# Mutating a nanobody against a Rieske protein

The starting design is a 113-residue nanobody that sits against strands and adjoining loops of its target, a Rieske (2Fe-2S) protein from Actinomycetes.

Starting nanobody: DVQLVESGGGLVQPGGSLRLSCAASESSDFYFNMAWYRQGPGEQRELVAVIYGLTFTQYADSVKGRFTISRDNAKNMVYLLMSNLRPEDTAVYYCNRVRAGPWGQGTQVTVSS

Target: MPLGWHDLCPLKDLPEGRPVARRLGYIQLFVLRQGDGVTVLADRCPHLAGPLHQGRLVMEDGEACVVCPWHSSTFRLADGSVKHGPATAPAPVFETRIRRDGTIQVRPGLT

Predicted complex (target, then binder):
Amino acid sequence: MPLGWHDLCPLKDLPEGRPVARRLGYIQLFVLRQGDGVTVLADRCPHLAGPLHQGRLVMEDGEACVVCPWHSSTFRLADGSVKHGPATAPAPVFETRIRRDGTIQVRPGLT
Amino acid sequence: DVQLVESGGGLVQPGGSLRLSCAASESSDFYFNMAWYRQGPGEQRELVAVIYGLTFTQYADSVKGRFTISRDNAKNMVYLLMSNLRPEDTAVYYCNRVRAGPWGQGTQVTVSS
Repeated sequence: MPLGWHDLCPLKDLPEGRPVARRLGYIQLFVLRQGDGVTVLADRCPHLAGPLHQGRLVMEDGEACVVCPWHSSTFRLADGSVKHGPATAPAPVFETRIRRDGTIQVRPGLT
Repeated sequence: DVQLVESGGGLVQPGGSLRLSCAASESSDFYFNMAWYRQGPGEQRELVAVIYGLTFTQYADSVKGRFTISRDNAKNMVYLLMSNLRPEDTAVYYCNRVRAGPWGQGTQVTVSS
């Protein structure tokens, strides 16, 4: 994925509160809209590539998390860190911003 | 890119209150998810509060009910209102975009009698 900001989709195209998959080039992204905010992770679980967008959203210890549907690896939505294994590596998080016209832009985070 | 400057820290007694401020110099063409983090002595930096977009907030369990994150987009400001402070809240507090570096200098909060 090239460096810099990439257009993903308009905010209005996302369902409220339900994770969906979106593709950016060869990368499948977990995308979650909450009001006028968006959280974006790599969709493939770092354990064995399970689809995180099909997982459950839970609150654990006051932290919003996604539970992978394959082996229940659990990741914090804010930074992708592992809450529960078997995954040992974090889910990659994408930085997001929203343009005045409502377009969501993303770029790789954590570097 | 965005430069964030934290301020408002200080020494406060247990049970006291403090409001941290985060000044951004970002263009008004975009808005970002914003967060407060903190790092105590010898500890890893931890997430304290997040504001997603303009209004949706989430908090670490350790501060829920005591801290409030908010923003004033007209002023490009993000705030952390801390109430009922405890000694374990002692840390350097950082403001940043979610999953962004580099970090600012932070602002020291010390809760001590």

The binder's CDR1 loop runs along target Thr96 to Arg100, CDR2 lies by target Gln34 and Asp36, and CDR3 reaches target Asp79, Val93 and Glu95. Numbering is sequential along each chain and follows no antibody scheme. All structures are computer models, and the effects on binding are predicted from them, not measured. Each variant is made from the best design so far, the incumbent, and compared with it.

## 1. T55S

Q: Binder Thr55, in CDR2, grazes target Asp36. What happens when it becomes serine?

A: Predicted binding is unchanged, and the starting design stays. Serine makes the same faint contact, suggesting that threonine's methyl group contributes little.

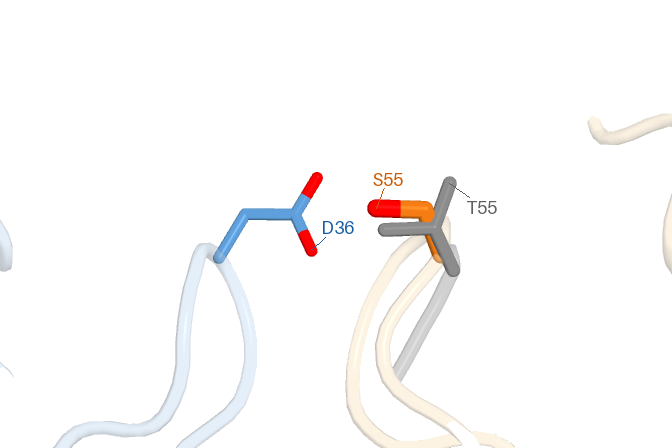
T55S beside target Asp36, with the old side chain gray, the new one orange and the target blue. Throughout, dashed lines are the polar contacts of just the one model drawn; the discussion ignores those that don't recur across predictions.

## 2. S28I/N33L/L54F

Q: In CDR1, Ser28 hydrogen-bonds to target Arg100, and Asn33 to target Thr96 and the Val38 backbone. CDR2's Leu54 rests against target Asp36. How do three larger, nonpolar side chains fare?

A: The predicted effect is strongly negative, and the variant is dropped. No reliable pose emerges. Removing hydrogen-bonding side chains is a plausible cause, though no single mutation can be blamed.

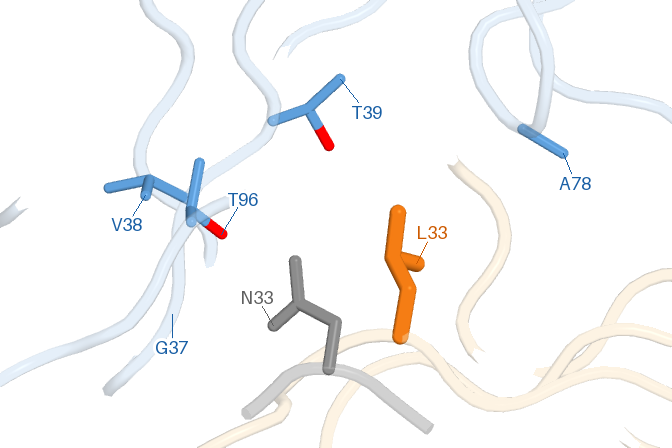
N33L among target Gly37, Val38, Thr39, Ala78 and Thr96.

## 3. F30Y/F56Y

Q: CDR1's Phe30 lies against target Arg97 and Arg99, and CDR2's Phe56 against target Gln34. What does a hydroxyl on each ring do?

A: The pair is predicted to be beneficial and is carried forward. Binder Tyr30 contacts target Arg97, while binder Tyr56 and Tyr52 both meet target Gln34. Hydrogen bonds from binder Ser28 and Asp61 are lost. Tyrosine may suit these polar surroundings while preserving ring packing, but the contacts give no clear explanation.

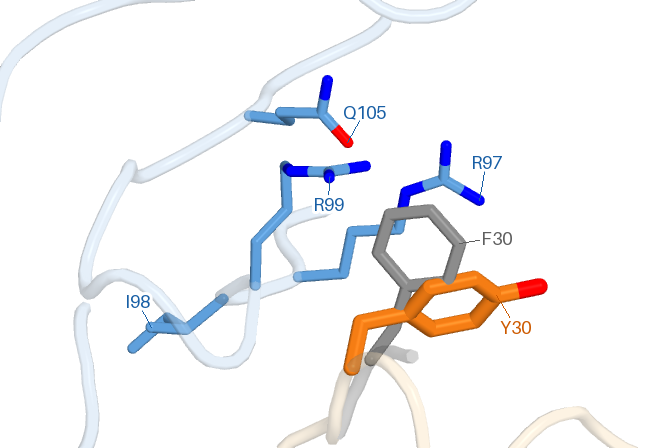
F30Y with target Arg97, Ile98, Arg99 and Gln105.

## 4. Y30N/T55E

Q: Binder Tyr30 leans on target Arg97, and binder Thr55 brushes target Asp36. What follows from a small amide at the first position and an acid at the second?

A: A large predicted loss follows, so the incumbent stays. The variant cannot be placed with confidence. Asparagine offers less packing surface and glutamate may repel target Asp36; either could be responsible.

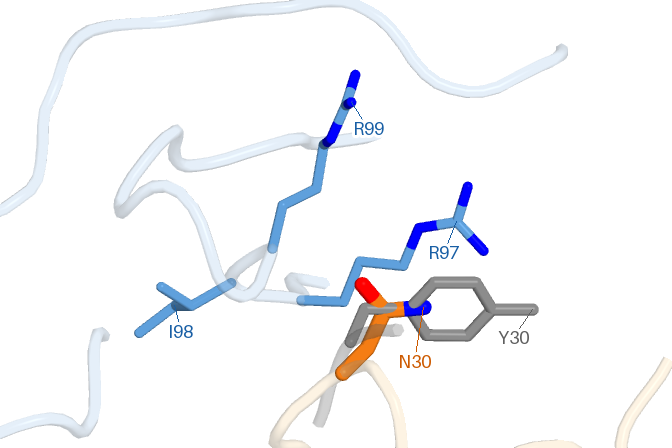
Y30N with target Arg97, Ile98 and Arg99.

## 5. Y52K

Q: Tyr52 in CDR2 packs against target Gln34. How does a flexible, positively charged lysine compare?

A: The modelled interaction gets stronger, making this variant the incumbent. Binder Lys52 lies against target Gly37 and hydrogen-bonds to target Thr39 and the Leu77 backbone. Its slender chain probably delivers an amine to oxygen atoms that the rigid ring could not reach.

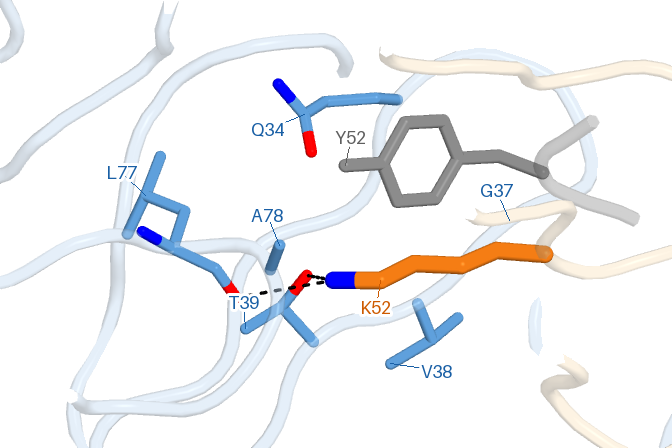
Y52K among target Gln34, Gly37, Thr39, Leu77 and Ala78.

## 6. V98I

Q: Val98 in CDR3 sits against target Asp79. Does one more carbon matter?

A: Predicted binding is improved, and the mutation is kept. Binder Ile98 still meets target Asp79, and new packing joins binder Asn33 to target Thr96 and binder Ala100 to target Glu95, although the Asn33 side chain loses its hydrogen bond to Thr96. Isoleucine may fill the space more snugly and settle its neighbours.

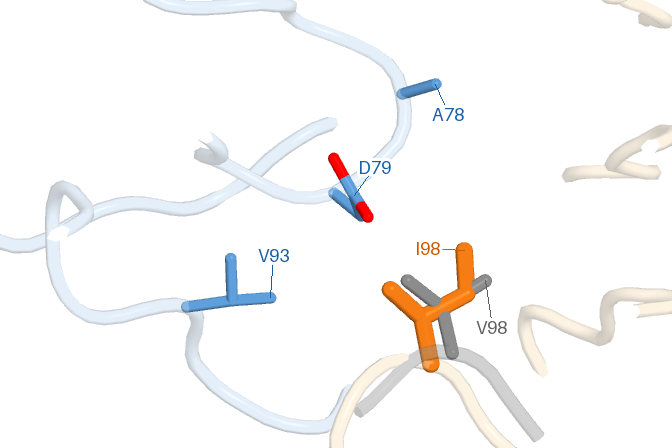
V98I with target Ala78, Asp79 and Val93.

## 7. F32Y/K52R/G101T

Q: CDR1's Phe32 contacts target Trp5 and Arg97, CDR2's Lys52 engages target Thr39, Leu77 and Ala78, and CDR3's Gly101 skims target Glu95 and Leu110. What comes of enlarging all three?

A: The combination is predicted to be strongly deleterious and is discarded. Binder Tyr32 adds a hydrogen bond to target Arg97, and binder Arg52 one to the target Ala78 backbone. However, binder Thr101 finds no stable partner, and binder Asn33, Val50 and Ala100 lose packing. Added bulk may disturb the fit, though which mutation does so is unresolved.

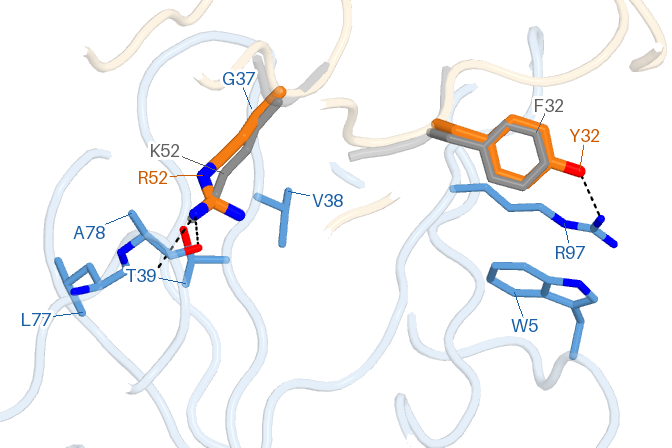
K52R and F32Y with target Trp5, Thr39, Leu77, Ala78 and Arg97.

## 8. T55S

Q: Binder Thr55 now hydrogen-bonds to target Asp36 through both backbone and side chain. How does serine do in this setting?

A: It is predicted to be neutral and is not adopted. Both bonds persist, presumably because they need only the backbone and hydroxyl that the two residues share.

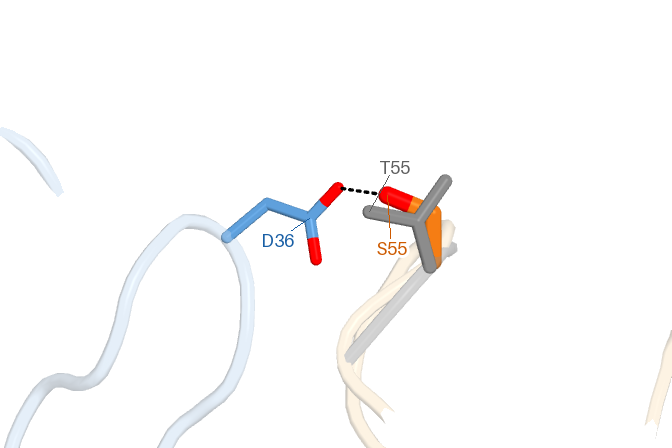
T55S next to target Asp36.

## 9. I98H

Q: Binder Ile98 rests on target Asp79. What if a polar histidine ring takes its place?

A: Predicted binding is sharply reduced, so isoleucine stays. Histidine contacts target Ala78 instead, binder Leu47 leaves target Asp79, and binder Asn33 loses its packing and backbone pairing with target Thr96. The ring seems to fit poorly, shifting the surrounding interface.

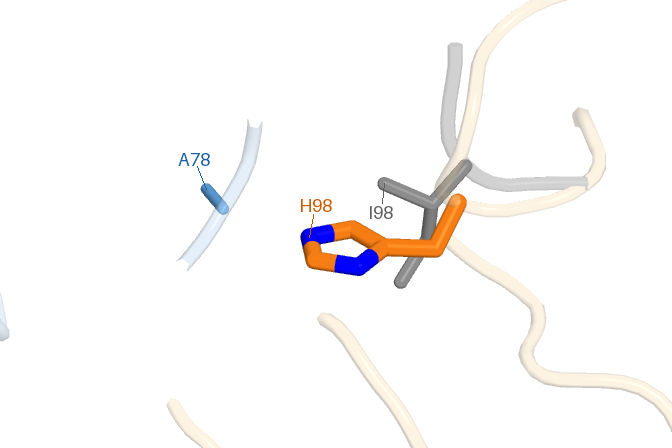
I98H near target Ala78, with the old binder overlaid on the new pose.

## 10. I98Y

Q: What does tyrosine, with its larger ring and hydroxyl, do where binder Ile98 meets target Asp79?

A: The modelled interaction gets much weaker, and the incumbent holds. Tyrosine only grazes target Ala78 and Glu95. Some contacts form elsewhere, but binder Asp1 loses its salt bridge to target Arg107, and binder Asn33 its bond to target Val38. The site appears to prefer a compact aliphatic side chain to a ring.

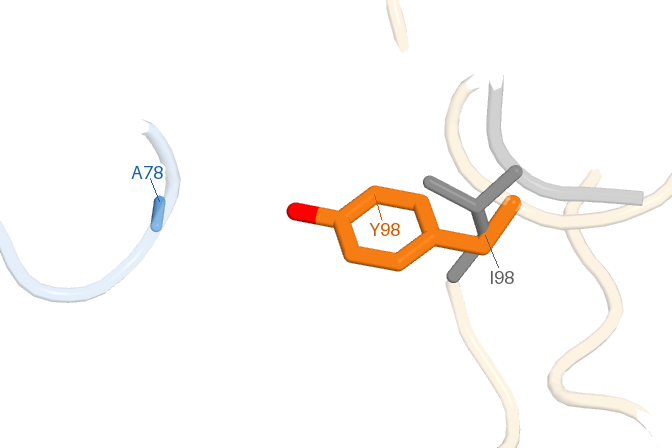
I98Y near target Ala78, with the old binder overlaid on the new pose.

## 11. F32Y/L54K/T55S

Q: Binder Phe32 lies against target Trp5 and Arg97. Binder Leu54, through its backbone, and Thr55 hydrogen-bond to target Asp36. What is the effect of tyrosine, lysine and serine together?

A: The predicted effect is positive, and all three enter the incumbent. Those contacts survive, with new hydrogen bonds from binder Tyr32 to target Arg97 and from framework Tyr37 to target Asp79. Lysine may also complement the charge of target Asp36, although no salt bridge appears. Since T55S alone is neutral, the other mutations are likelier contributors, but neither is isolated.

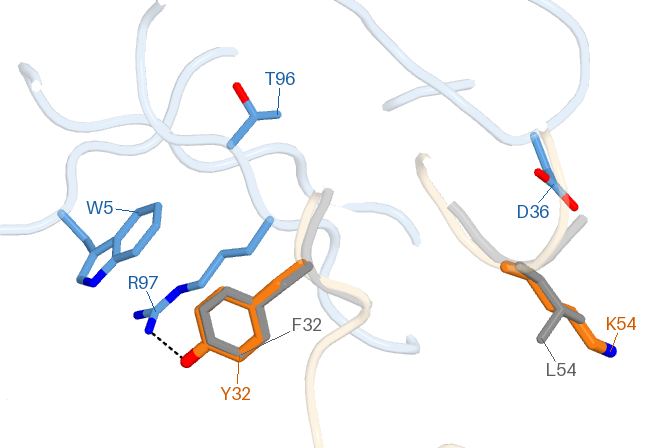
F32Y and L54K with target Trp5, Asp36, Thr96 and Arg97.

## 12. S28R/R97E

Q: Binder Ser28 now hardly meets target Arg100, while CDR3's Arg97 sits near the like-charged target Arg107. What happens when the first gains a positive charge and the second turns negative?

A: The result is a large predicted loss, and neither mutation is kept. Binder Arg28 only brushes target Arg100, binder Glu97 has no lasting contact, and binder Asn33 loses its bonds to the target backbone. Arg28 may be repelled by its arginine neighbour, or binder Arg97 may help offset target Glu95, its salt-bridge partner in the starting design.

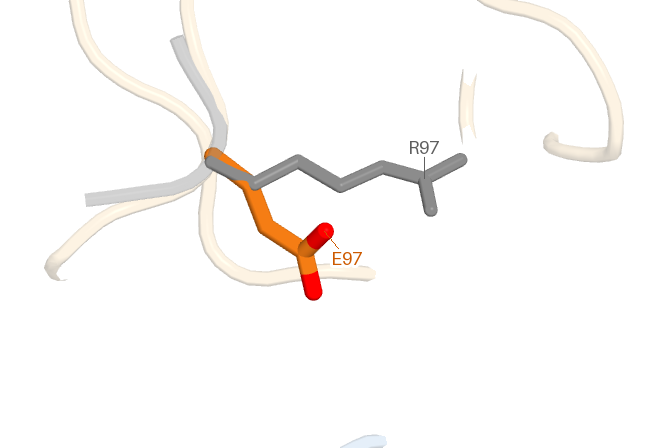
R97E, with the old binder overlaid on the new pose and no target residue near enough to draw.

## 13. Y32I/Y56M

Q: Binder Tyr32 contacts target Trp5 and Arg97, and binder Tyr56 contacts target Gln34 and Asp36. How do nonaromatic, hydrophobic replacements fare?

A: Predicted binding is about the same, leaving the incumbent in place. Both replacements keep the packing but give up the hydroxyl bonds to target Arg97 and Gln34. Those bonds may be dispensable, or a new salt bridge from binder Glu26 to target Arg97 may compensate.

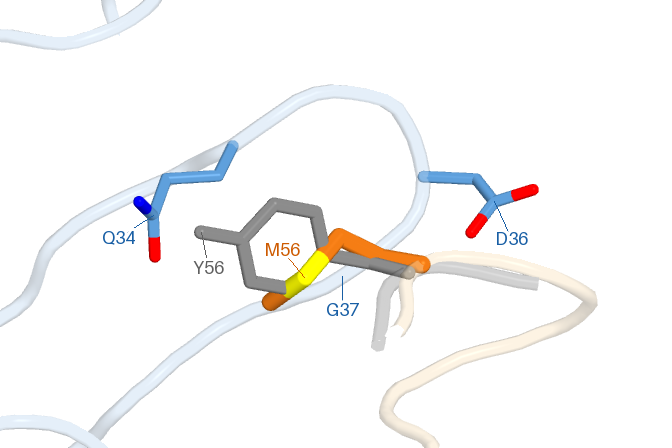
Y56M with target Gln34, Asp36 and Gly37.

## 14. Y30K/N33I

Q: Binder Tyr30 lies across target Arg97 and Arg99, and binder Asn33 bonds to the backbone of target Val38 and Thr96. What do lysine and isoleucine do here?

A: They are predicted to be highly deleterious together and are rejected. No dependable pose is found. Lysine puts a positive charge beside two arginines, and isoleucine removes a hydrogen-bonding amide, so both are plausible causes.

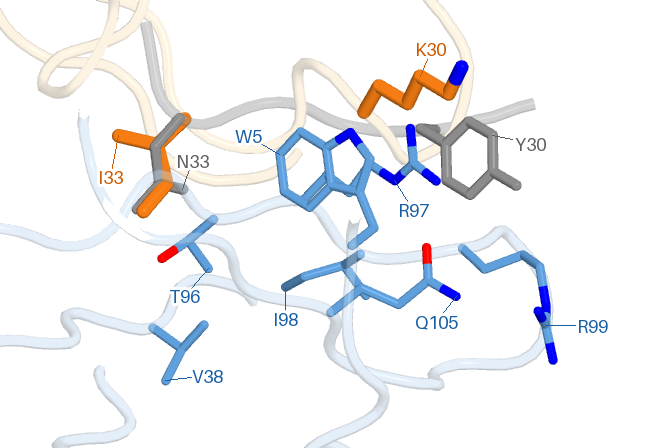
N33I and Y30K overlaid on the earlier pose, with target Val38, Thr96, Arg97 and Arg99.

## 15. S28D

Q: Binder Ser28 makes only glancing contact with target Arg100. What does a negative charge there change?

A: The predicted effect is neutral, and serine remains. Aspartate forms a salt bridge and a backbone hydrogen bond with target Arg100. The cost of drawing charged groups out of water may cancel their attraction.

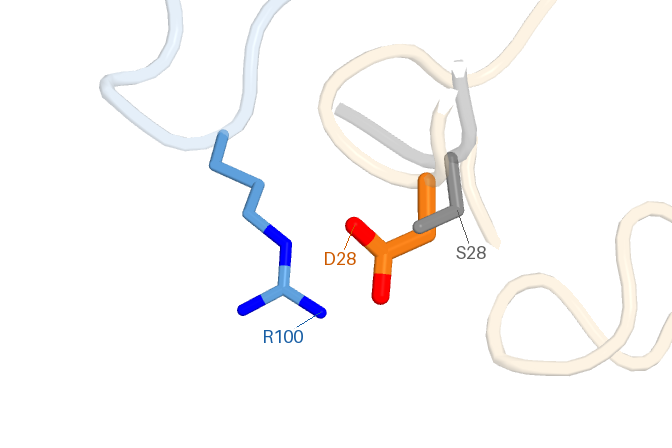
S28D beside target Arg100.

## 16. N33V

Q: Binder Asn33 bonds through its side chain to the target Val38 backbone and pairs with target Thr96. How does valine, similar in size but nonpolar, compare?

A: Predicted binding is greatly reduced, so asparagine stays. Valine scarcely reaches either partner, and binder Tyr37, Val50 and Lys52 also lose contacts. This single mutation suggests that the amide anchors the wider interface, consistent with the variants carrying leucine or isoleucine here.

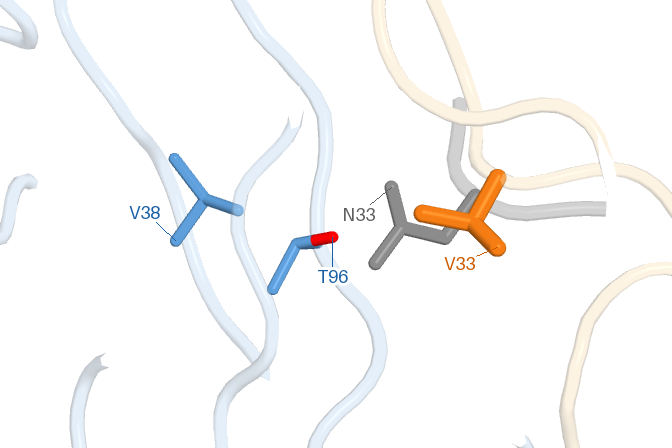
N33V with target Val38 and Thr96.

## 17. K54R

Q: Binder Lys54 hydrogen-bonds to target Asp36 through its backbone. Does arginine behave differently?

A: The modelled interaction is about as strong as before, and lysine is retained. Arginine touches target Asp36 only lightly. Both residues are positive, and the exact side-chain shape seems to matter little.

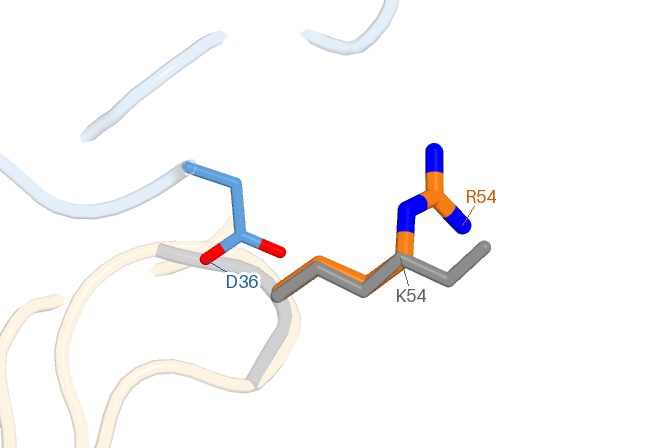
K54R beside target Asp36.

## 18. S28G/Y30L

Q: Binder Ser28 skims target Arg100, and binder Tyr30 covers target Arg97 and Arg99. What results from trimming them to glycine and leucine?

A: There is no clear predicted gain or loss, and the incumbent stands. Glycine makes no steady contact, while leucine packs against both arginines; contacts elsewhere are both gained and lost. Binder position 30 apparently needs packing surface more than an aromatic ring.

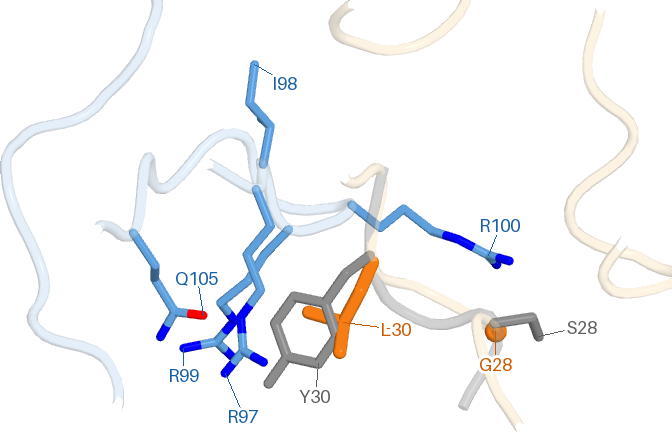
Y30L and S28G with target Arg97, Ile98, Arg99, Arg100 and Gln105.

## 19. Y32L/R99K

Q: Binder Tyr32 packs against target Trp5 and Arg97, bonding to the latter, while CDR3's Arg99 now has no stable partner. How do leucine and lysine fare?

A: The predicted effect is negative, and the variant is set aside. Leucine keeps the packing without the hydrogen bond, and lysine reaches target Asp79, Val93 and Leu110. Meanwhile, binder Tyr37, Leu47 and Val50 lose their hold on target Ala78 and Asp79. That may outweigh the new contacts, though the two mutations cannot be separated.

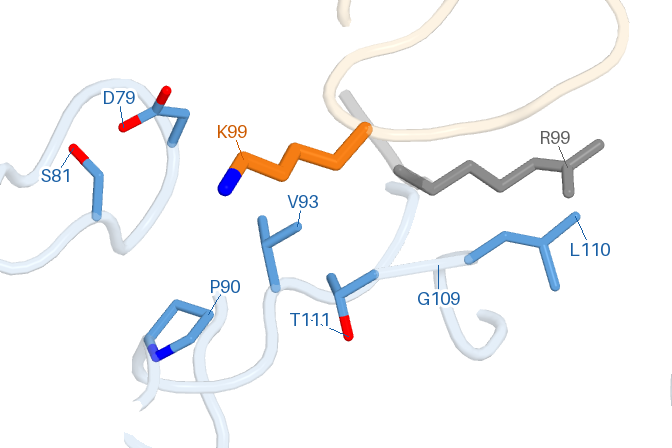
R99K with target Asp79, Val93, Leu110 and nearby residues.

## The best design and what the target favors

The best design is variant 11, which carries F30Y/F32Y/Y52K/L54K/T55S/F56Y/V98I. Its predicted binding is greatly improved over the start, and its interface is modelled with confidence.

Final nanobody: DVQLVESGGGLVQPGGSLRLSCAASESSDYYYNMAWYRQGPGEQRELVAVIKGKSYTQYADSVKGRFTISRDNAKNMVYLLMSNLRPEDTAVYYCNRIRAGPWGQGTQVTVSS

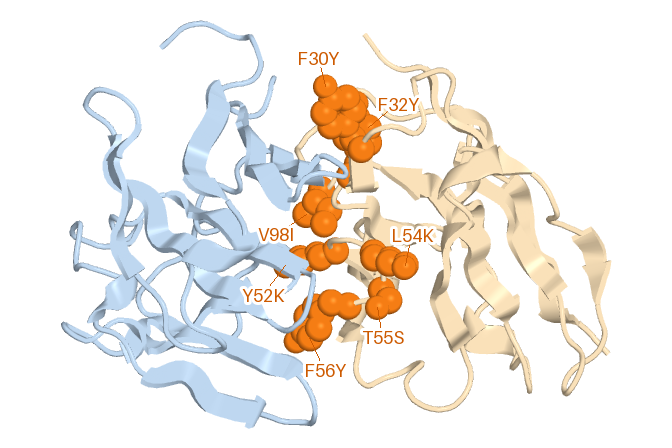
The final complex, with the target pale blue, the binder pale orange and side chains that differ from the start as orange spheres.

The predictions favor a CDR1 whose backbone pairs with target Thr96, Ile98 and Arg100, with asparagine at binder position 33 bonding to the target Val38 backbone. Binder positions 30 and 32 want substantial packing surface against target Trp5, Arg97 and Arg99. Tyrosine serves at both, although Leu30 and Ile32 are tolerated in the combinations tried.

In CDR2, they favor lysine at 52 to reach target Thr39 and the Leu77 backbone, a small hydroxyl residue at 55 for target Asp36, and a side chain at 56 that packs against target Gln34. Lysine and arginine both suit 54. In CDR3, isoleucine at 98 does best against target Asp79, which framework Tyr37 and Leu47 also contact.

The clearest things to avoid are hydrophobic replacements for binder Asn33 and rings at binder position 98. Combined mutations also cast doubt on asparagine or lysine at 30, glutamate at 55 or 97, and extra bulk at 52 or 101. An added hydrogen bond or salt bridge is no guarantee of a predicted gain, especially when contacts around binder Asn33 or target Ala78 and Asp79 are lost in exchange.